# Tuning a minibinder against a tetratricopeptide repeat protein

The target is a tetratricopeptide repeat protein, or possibly one domain of it. Its site is formed mainly by helices near the N-terminus and their neighbouring loops, and mixes nonpolar side chains with charged ones.

Target sequence: MQGMTERLETMLAKGTDNMLLRFSLGKAYAEQDCFGDAERHLRVALEFDPDYSVAWKWLGKACLGQGDKAGARAAWESGLEAARARGDQQVVKELQVFMKRLDKEAAQEGGAAQEA

Starting sequence of the 78-residue minibinder: SKEEEKEIIKKDKEILEDMAEVMKKELPKSDPGLRDDLEMVMKRVKEAKEGKDLEKLLLVLIKLFNAYKKEIKELKKQ

Here is the predicted structure of the unmutated complex.
Amino acid sequence: MQGMTERLETMLAKGTDNMLLRFSLGKAYAEQDCFGDAERHLRVALEFDPDYSVAWKWLGKACLGQGDKAGARAAWESGLEAARARGDQQVVKELQVFMKRLDKEAAQEGGAAQEA
Amino acid sequence: SKEEEKEIIKKDKEILEDMAEVMKKELPKSDPGLRDDLEMVMKRVKEAKEGKDLEKLLLVLIKLFNAYKKEIKELKKQ
Repeated sequence: MQGMTERLETMLAKGTDNMLLRFSLGKAYAEQDCFGDAERHLRVALEFDPDYSVAWKWLGKACLGQGDKAGARAAWESGLEAARARGDQQVVKELQVFMKRLDKEAAQEGGAAQEA
Repeated sequence: SKEEEKEIIKKDKEILEDMAEVMKKELPKSDPGLRDDLEMVMKRVKEAKEGKDLEKLLLVLIKLFNAYKKEIKELKKQ
């Protein structure tokens, strides 16, 4: 817990706030399966820089980790728009793969999660 | 434990490396000072053995990002 995420949070508390800080926190939280905190920081990162398509990618991952398939799809669709506007074809391909995988998982989970 | 501390330091280095990559992609490539600053920071991240060294390097990265991002914002207003 004395790792970089705690240091980044301390910087936020002291008044430093920008896209790099927020994205780094969001990605780190997502990698730790802290998806709610990840989503919160990634949304702020995108307020700073809405055309940073990699942040949209991680936002969708954080939403999916919380079971929010609609939120994941929305984030990845926004990321697709941003990546196309930037000419970032690698991210375009990644997001298309993620959305196709989401559709497959939704169909499989629909069969398994019928109690909902 | 000592193994947990080594893992934290390894993860912290990865975070700093990711931050530097974000900066390289999002800030102007034509600024040779940015390139030199990022190269210096990344060398020191590689050499760091303690979390306090990495904290100092984090502060440097954040200050560099703020300075260069502010410069880009001012140019866009012209």

Every structure and binding outcome described here is a computed prediction, not a measurement.

At the start, binder helix 1 runs from target M4 past L20 and F23 to Y52, while helix 3 meets target R7, M11 and N18. Each variant is made from the parent, the best design so far, and compared with it. Residues belong to the binder unless marked as the target's.

## 1. What do K2E, K25D, E26K and F65Y do?

Predicted affinity increases, and this variant becomes the parent. E26 formed a salt bridge with target R86 but sat near the like-charged target D49. K26 pairs with that aspartate and rests against target M19. D25 gains packing and a hydrogen bond with target Y52, where K25 only grazed target R86.

Y65 keeps target N18 and L20 but loses target M19, and position 2 stays off the interface. Some other contacts disappear, including D12's salt bridge with target R7. Better charge matching plausibly outweighs these losses, though no mutation is tested alone.

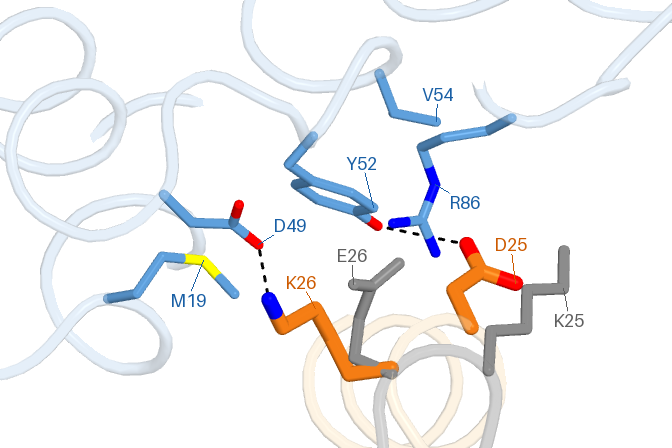
E26K and K25D, with old side chains in gray and new ones in orange, beside target M19, D49, Y52 and R86 in blue. These views use one predicted model apiece and draw its polar contacts as dashes; the discussion ignores those that don't recur across predictions.

## 2. How do E5T, D25E and L58I fare?

The variant ranks lower. T5 still touches target M1, and I58 keeps the leucine's contacts with target M4, L8 and M11. E25 retains the hydrogen bond to target Y52 but no longer lies against it, and D12 loses target G3. Looser packing may be responsible.

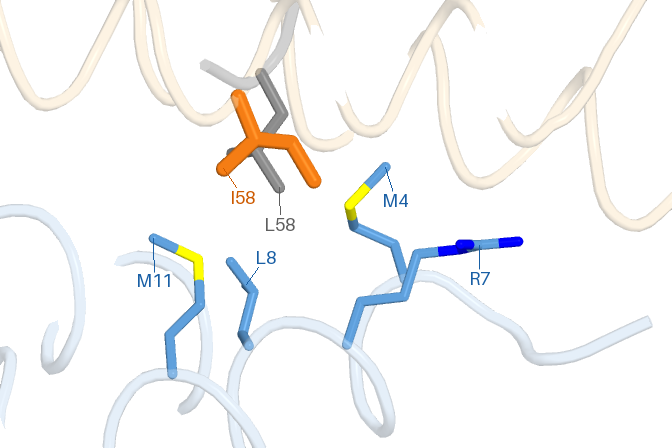
L58I beside target M4, R7, L8 and M11.

## 3. What follows from E14K, G51Q and I62V?

This set comes out ahead in the prediction and is carried forward. Neither E14 nor G51 had a lasting partner. K14 now forms a salt bridge with target E31, despite lying near target K27, while Q51 touches target M1 and hydrogen-bonds to the backbone of target Q2. The smaller V62 keeps target M11 but gives up target L21. The new polar contacts may more than repay that loss.

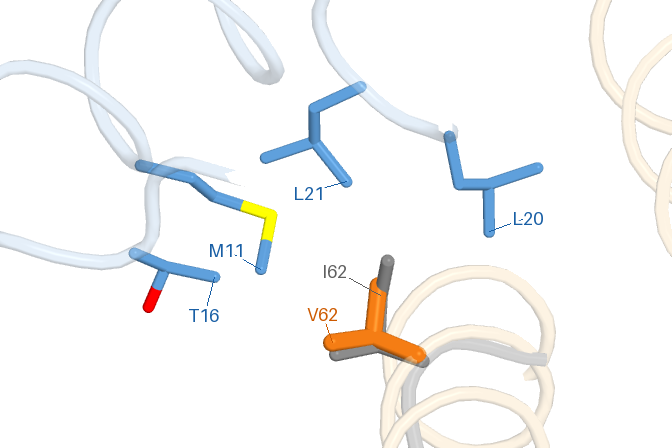
I62V near target M11, L20 and L21.

## 4. What happens with V22Y, Q51L and E55L?

Predicted affinity is about the same, so the parent stays. Y22 gains a hydrogen bond to target D49 but loses the valine's contacts with target L20 and F23. L51 cannot keep the glutamine's hydrogen bond, and L55 trades a salt bridge with target R7 for contact with target M4. Gains and losses appear to cancel.

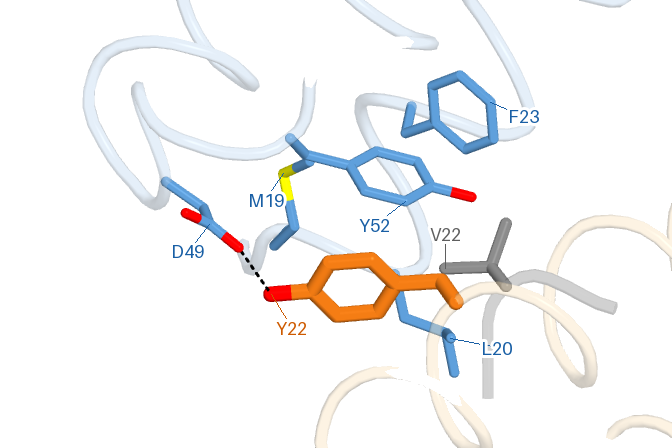
V22Y among target L20, F23, D49 and Y52.

## 5. What is the effect of M23K, Y65P and K69L?

The predicted effect is strongly negative. In the parent, M23 and Y65 both lie against target L20, and K69 grazes target N18. The variant cannot be placed reliably, so its contacts are unknown. Proline probably disrupts helix 3, and a lysine beside a nonpolar patch may add to the cost.

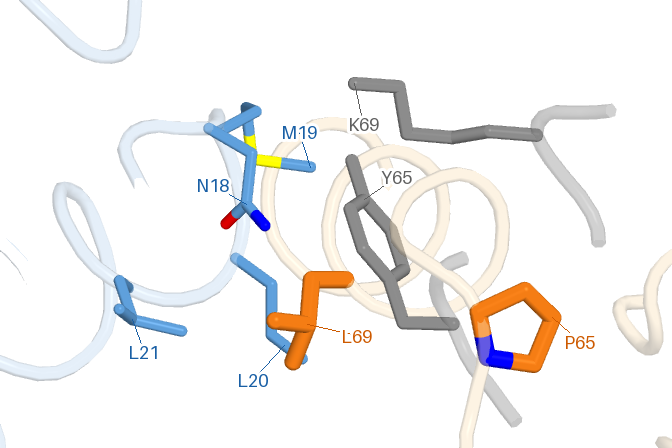
Y65P and K69L laid onto the parent's pose, near target N18, M19 and L20.

## 6. How do I9Y, D12L, Q51W and Y65V compare?

They rank far lower, and no dependable model of the complex emerges. I9 had no regular partner, but D12 and Q51 hydrogen-bonded to the target's backbone, and Y65 covered target N18 and L20. Replacing two polar groups and that ring could be costly, but the effects cannot be separated.

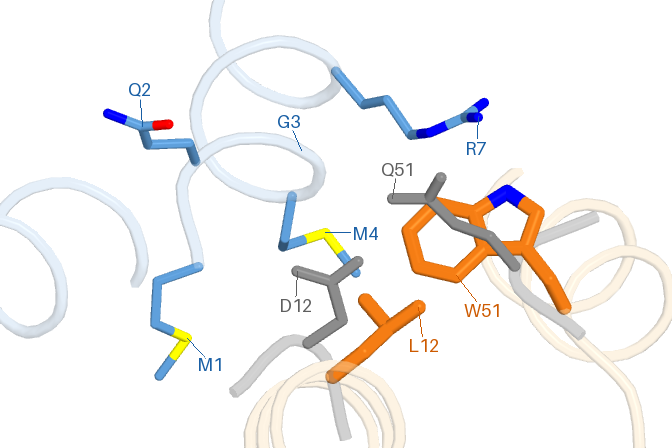
Q51W and D12L near target M1, Q2, G3 and M4.

## 7. What do D12G and E71K change?

Predicted affinity is higher, and both mutations join the parent. D12 touched target G3 and M4 and hydrogen-bonded to the latter's backbone, whereas G12 only brushes target M4. Position 71 has no lasting contact before or after. The contacts do not explain the gain, though extra room or reduced negative charge might contribute.

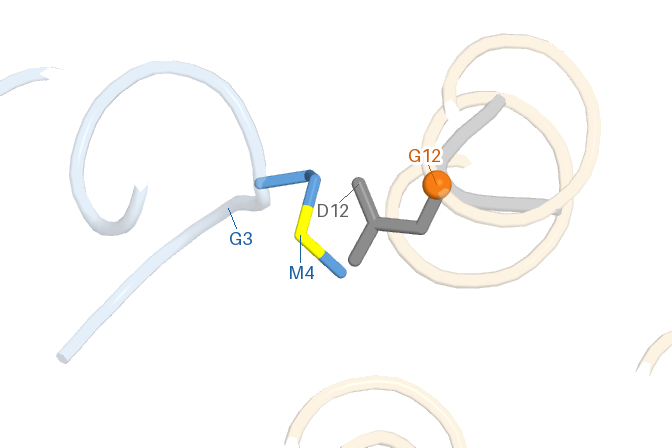
D12G beside target G3 and M4.

## 8. Where do S30G and E55D rank?

They rank about level with the parent and are not kept. Loop position 30 stays clear of the target. In this parent E55 touches target R7 without a salt bridge. The shorter D55 forms one, and Q51 also meets that arginine, yet no clear predicted benefit follows.

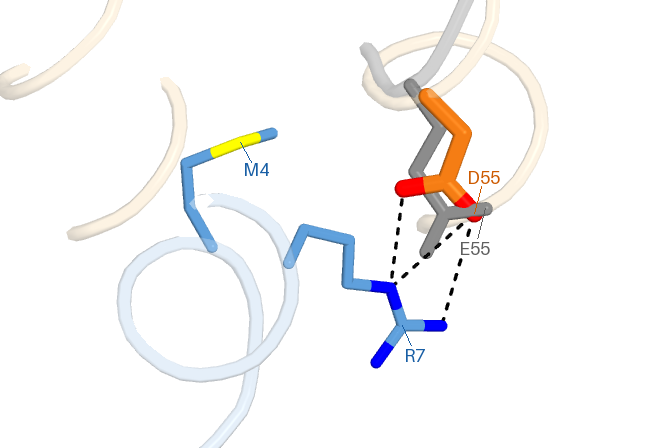
E55D beside target M4 and R7.

## 9. What comes of I15F and D18W?

Predicted affinity decreases sharply. I15 lay against target M4 and A28; F15 leaves the former and adds target M1, S24 and K27. W18 rests on target F23 and K27, giving up the aspartate's salt bridge. K14's bridge to target E31 and D25's hydrogen bond to target Y52 also vanish. Two bulky rings may shift helix 1 and break these polar pairs.

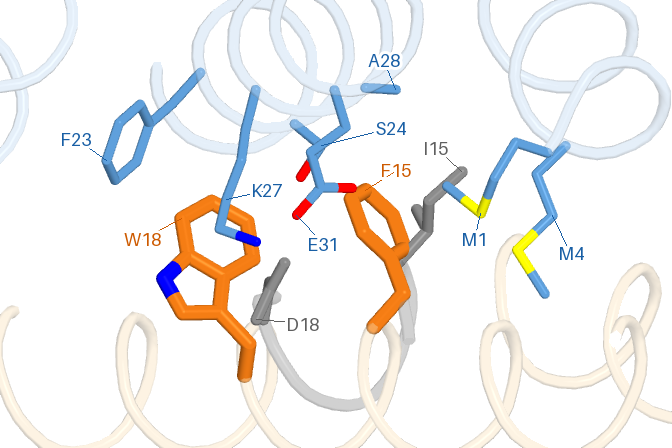
I15F and D18W near target M4, F23, K27 and A28.

## 10. How do D18T, M23L and E55D fare?

The variant ranks higher and becomes the parent. D18 paired with target K27 but lay near the negative target E31. Neutral T18 hydrogen-bonds to that lysine and also fits against target F23 and S24. L23 loses the methionine's contact with target L20, and D55 again bridges to target R7.

Since E55D made little difference in variant 8, T18 is a plausible contributor: it keeps a polar link while removing a repulsion. A role for M23L cannot be excluded.

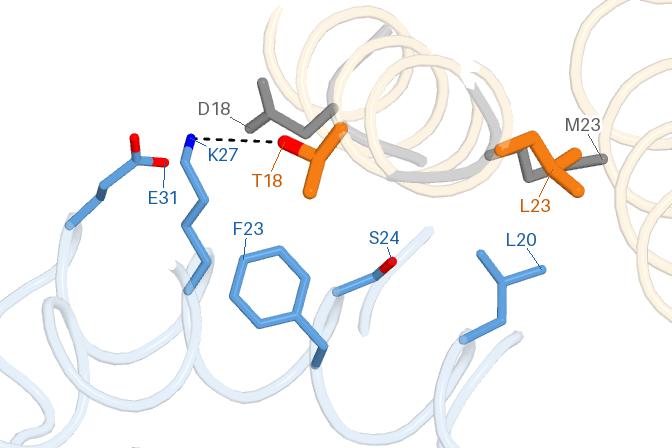
D18T and M23L near target L20, F23, S24, K27 and E31.

## 11. What do D55W and V62W do?

The pair comes out behind in the prediction. W55 spreads over target Q2, G3, M4 and R7 but forfeits the salt bridge. W62 reaches beyond target M11 to target T16, N18 and L21, while L58 loses its contact with that methionine. The broader coverage apparently does not replace what it displaces.

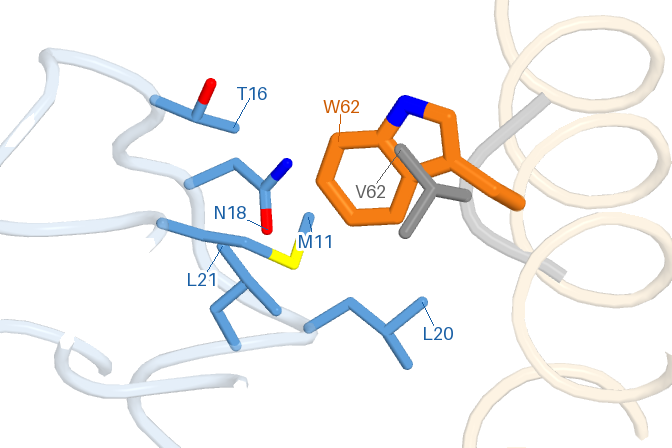
V62W among target M11, T16, N18 and L21.

## 12. What follows from I9V, D36A and V45I?

Predicted affinity holds roughly steady, and the parent is retained. The shorter V9 keeps only a trace of the isoleucine's contact with target M1, suggesting that this contact matters little. Positions 36 and 45, in helix 2, remain off the interface.

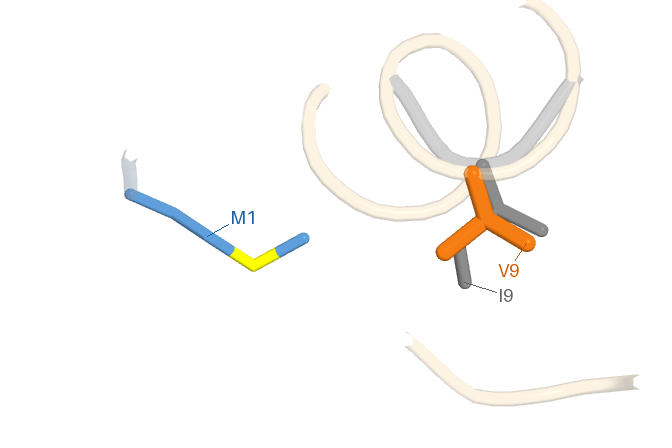
I9V beside target M1.

## 13. What happens with G12L, K26L, Y65M and N66E?

Predicted affinity is much lower. L12 reaches target R7, M65 covers target N18, M19 and L20, and E66 hydrogen-bonds to target N18. However, L26 touches target Y52 in place of the lysine's salt bridge with target D49, and helix 1 loses contacts at E5, I15 and L16. The missing charge pair and a reseated helix are possible causes.

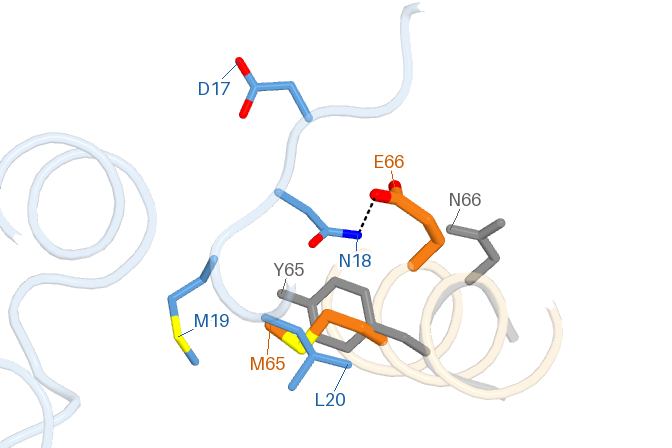
Y65M and N66E near target D17, N18, M19 and L20.

## 14. How do I8M, E17F and K76A compare?

The predicted effect is about neutral, leaving the parent in place. M8 keeps the isoleucine's contact with target M1 and adds target G3, while positions 17 and 76 have no regular partners. Extra contact with the target's N-terminal tip seems to offer little.

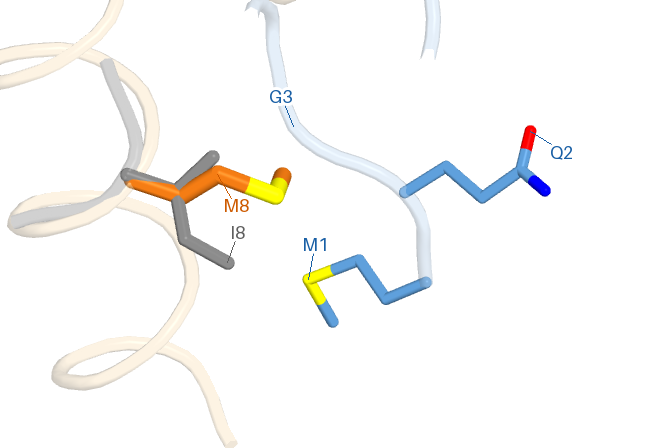
I8M beside target M1, Q2 and G3.

## 15. What comes of I8V, V22I, L54N and Y65G?

The variant falls far behind in the prediction, with no trustworthy placement. In the parent, I8 meets target M1, V22 sits among target L20, F23 and Y52, and L54 grazes target M4. Glycine at 65 removes the ring that covered target N18 and L20. Both glycine and asparagine are poor helix formers, so helix 3 may also be destabilized.

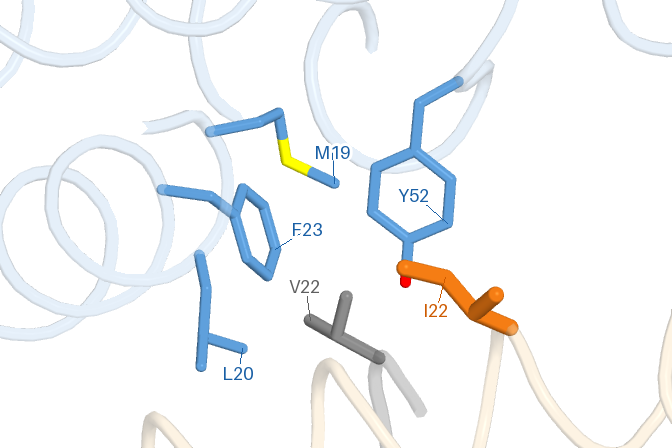
V22I laid onto the parent's pose, among target M19, L20, F23 and Y52.

## 16. What do R44A, E50T and Y68A change?

The ranking hardly moves, and the parent stays. None of these positions engages the target consistently, before or after. Elsewhere, V22 adds target M19, and D25 swaps its hydrogen bond with target Y52 for a salt bridge with target R86, apparently an even exchange.

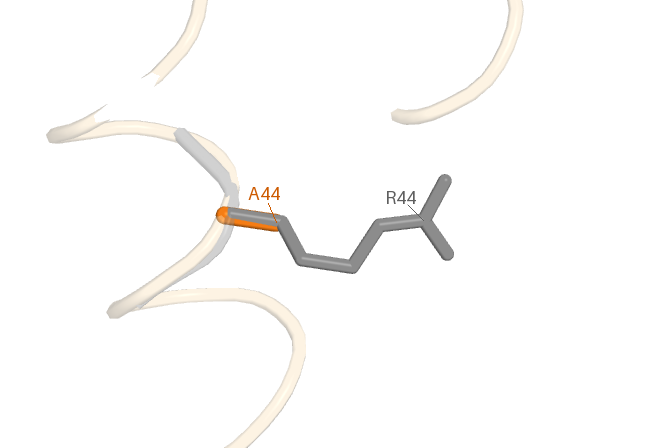
R44A, with no target residue close enough to be drawn.

## 17. What is the effect of E5L, L54D and D55Y?

Predicted affinity decreases greatly, and the variant's position on the target is uncertain. E5 had touched target M1. Tyrosine cannot reproduce D55's salt bridge with target R7, and D54 puts a charge where leucine skimmed the nonpolar target M4. Either could hurt, although variant 4 tolerated losing the acid at 55.

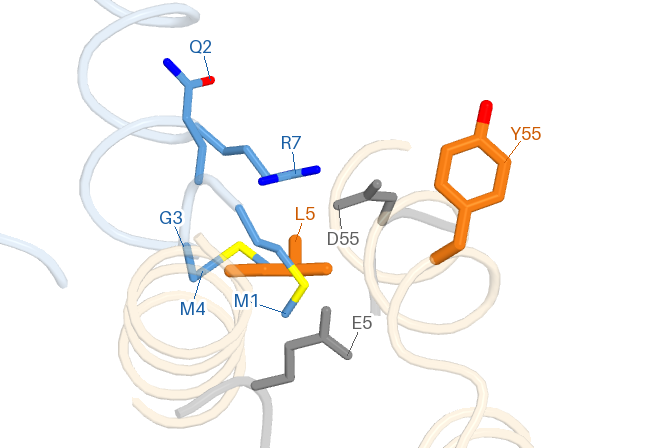
D55Y and E5L laid onto the parent's pose, near target M1, M4 and R7.

## 18. Where do L16F, L58V and Y65R rank?

They rank lower than the parent. F16 still meets target M4, but the shorter V58 no longer reaches target L8. R65 keeps target N18 and L20, bringing a charge near that leucine. The salt bridges made by K14 and D55 also disappear. Thinner nonpolar packing and lost charge pairs may both contribute.

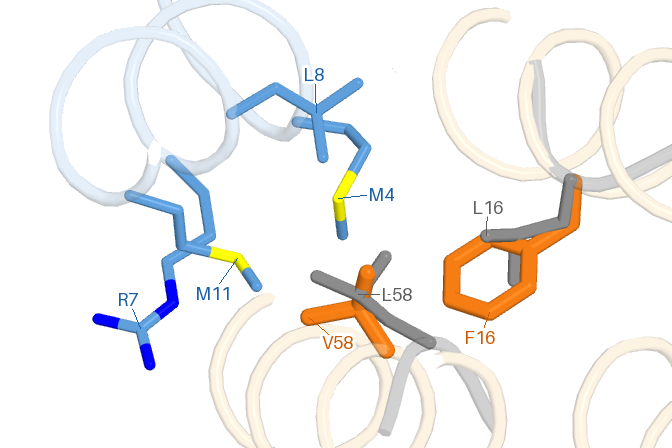
L58V and L16F beside target M4, R7, L8 and M11.

## 19. How do V22L, Y65V and N66D fare?

The predicted effect is negative. L22 adds target M19 to the valine's contacts, but V65 scarcely reaches target N18 and L20, which the tyrosine covered. D66 loses a faint contact with target N18, and D25 loses its hydrogen bond to target Y52. The missing ring is a likely factor, though it is not isolated.

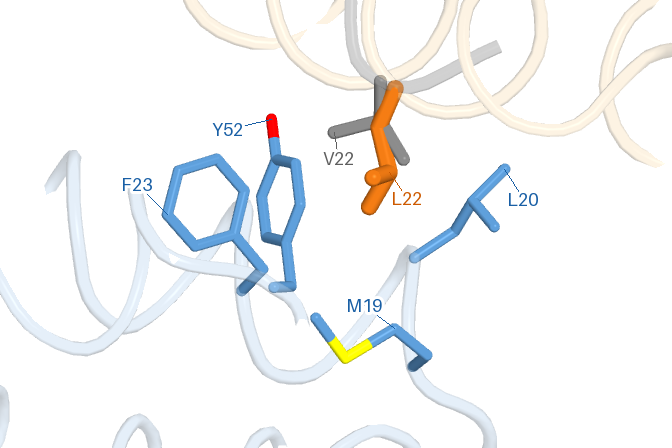
V22L among target M19, L20, F23 and Y52.

## The resulting design

Variant 10 is the best overall, combining the mutations of variants 1, 3, 7 and 10. It ranks far higher than the start, and its interface is predicted with confidence.

Final sequence: SEEEEKEIIKKGKKILETMAEVLKDKLPKSDPGLRDDLEMVMKRVKEAKEQKDLDKLLLVLVKLYNAYKKKIKELKKQ

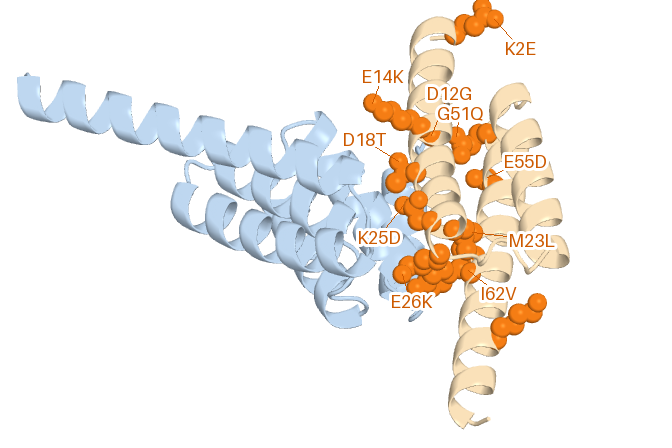
The whole final complex, with the target pale blue, the binder pale orange and side chains that differ from the start as orange spheres.

## What this target wants from a binder

The predictions favor a nonpolar center of moderately sized side chains: I15, L16 and L58 around target M4, L58 and V62 on target M11, and binder M19 and V22 on target L20. They also favor an aromatic ring at 65, over target N18 and L20. Every variant that replaces Y65 ranks lower, although each carries other mutations too.

Around this center, the favored polar residues complement their neighbours: K14 with target E31, K26 with target D49, D25 with target Y52, and a small, neutral T18 with target K27. D55 pairs with target R7, though its own benefit is unclear, and glycine suffices at 12.

The predictions argue against paired bulky rings at 15 and 18 or at 55 and 62, polar replacements for L54, and proline or glycine at 65. Because mutations always come in groups, these preferences are inferences, but they point to well-fitted side chains and matched charges over sheer size.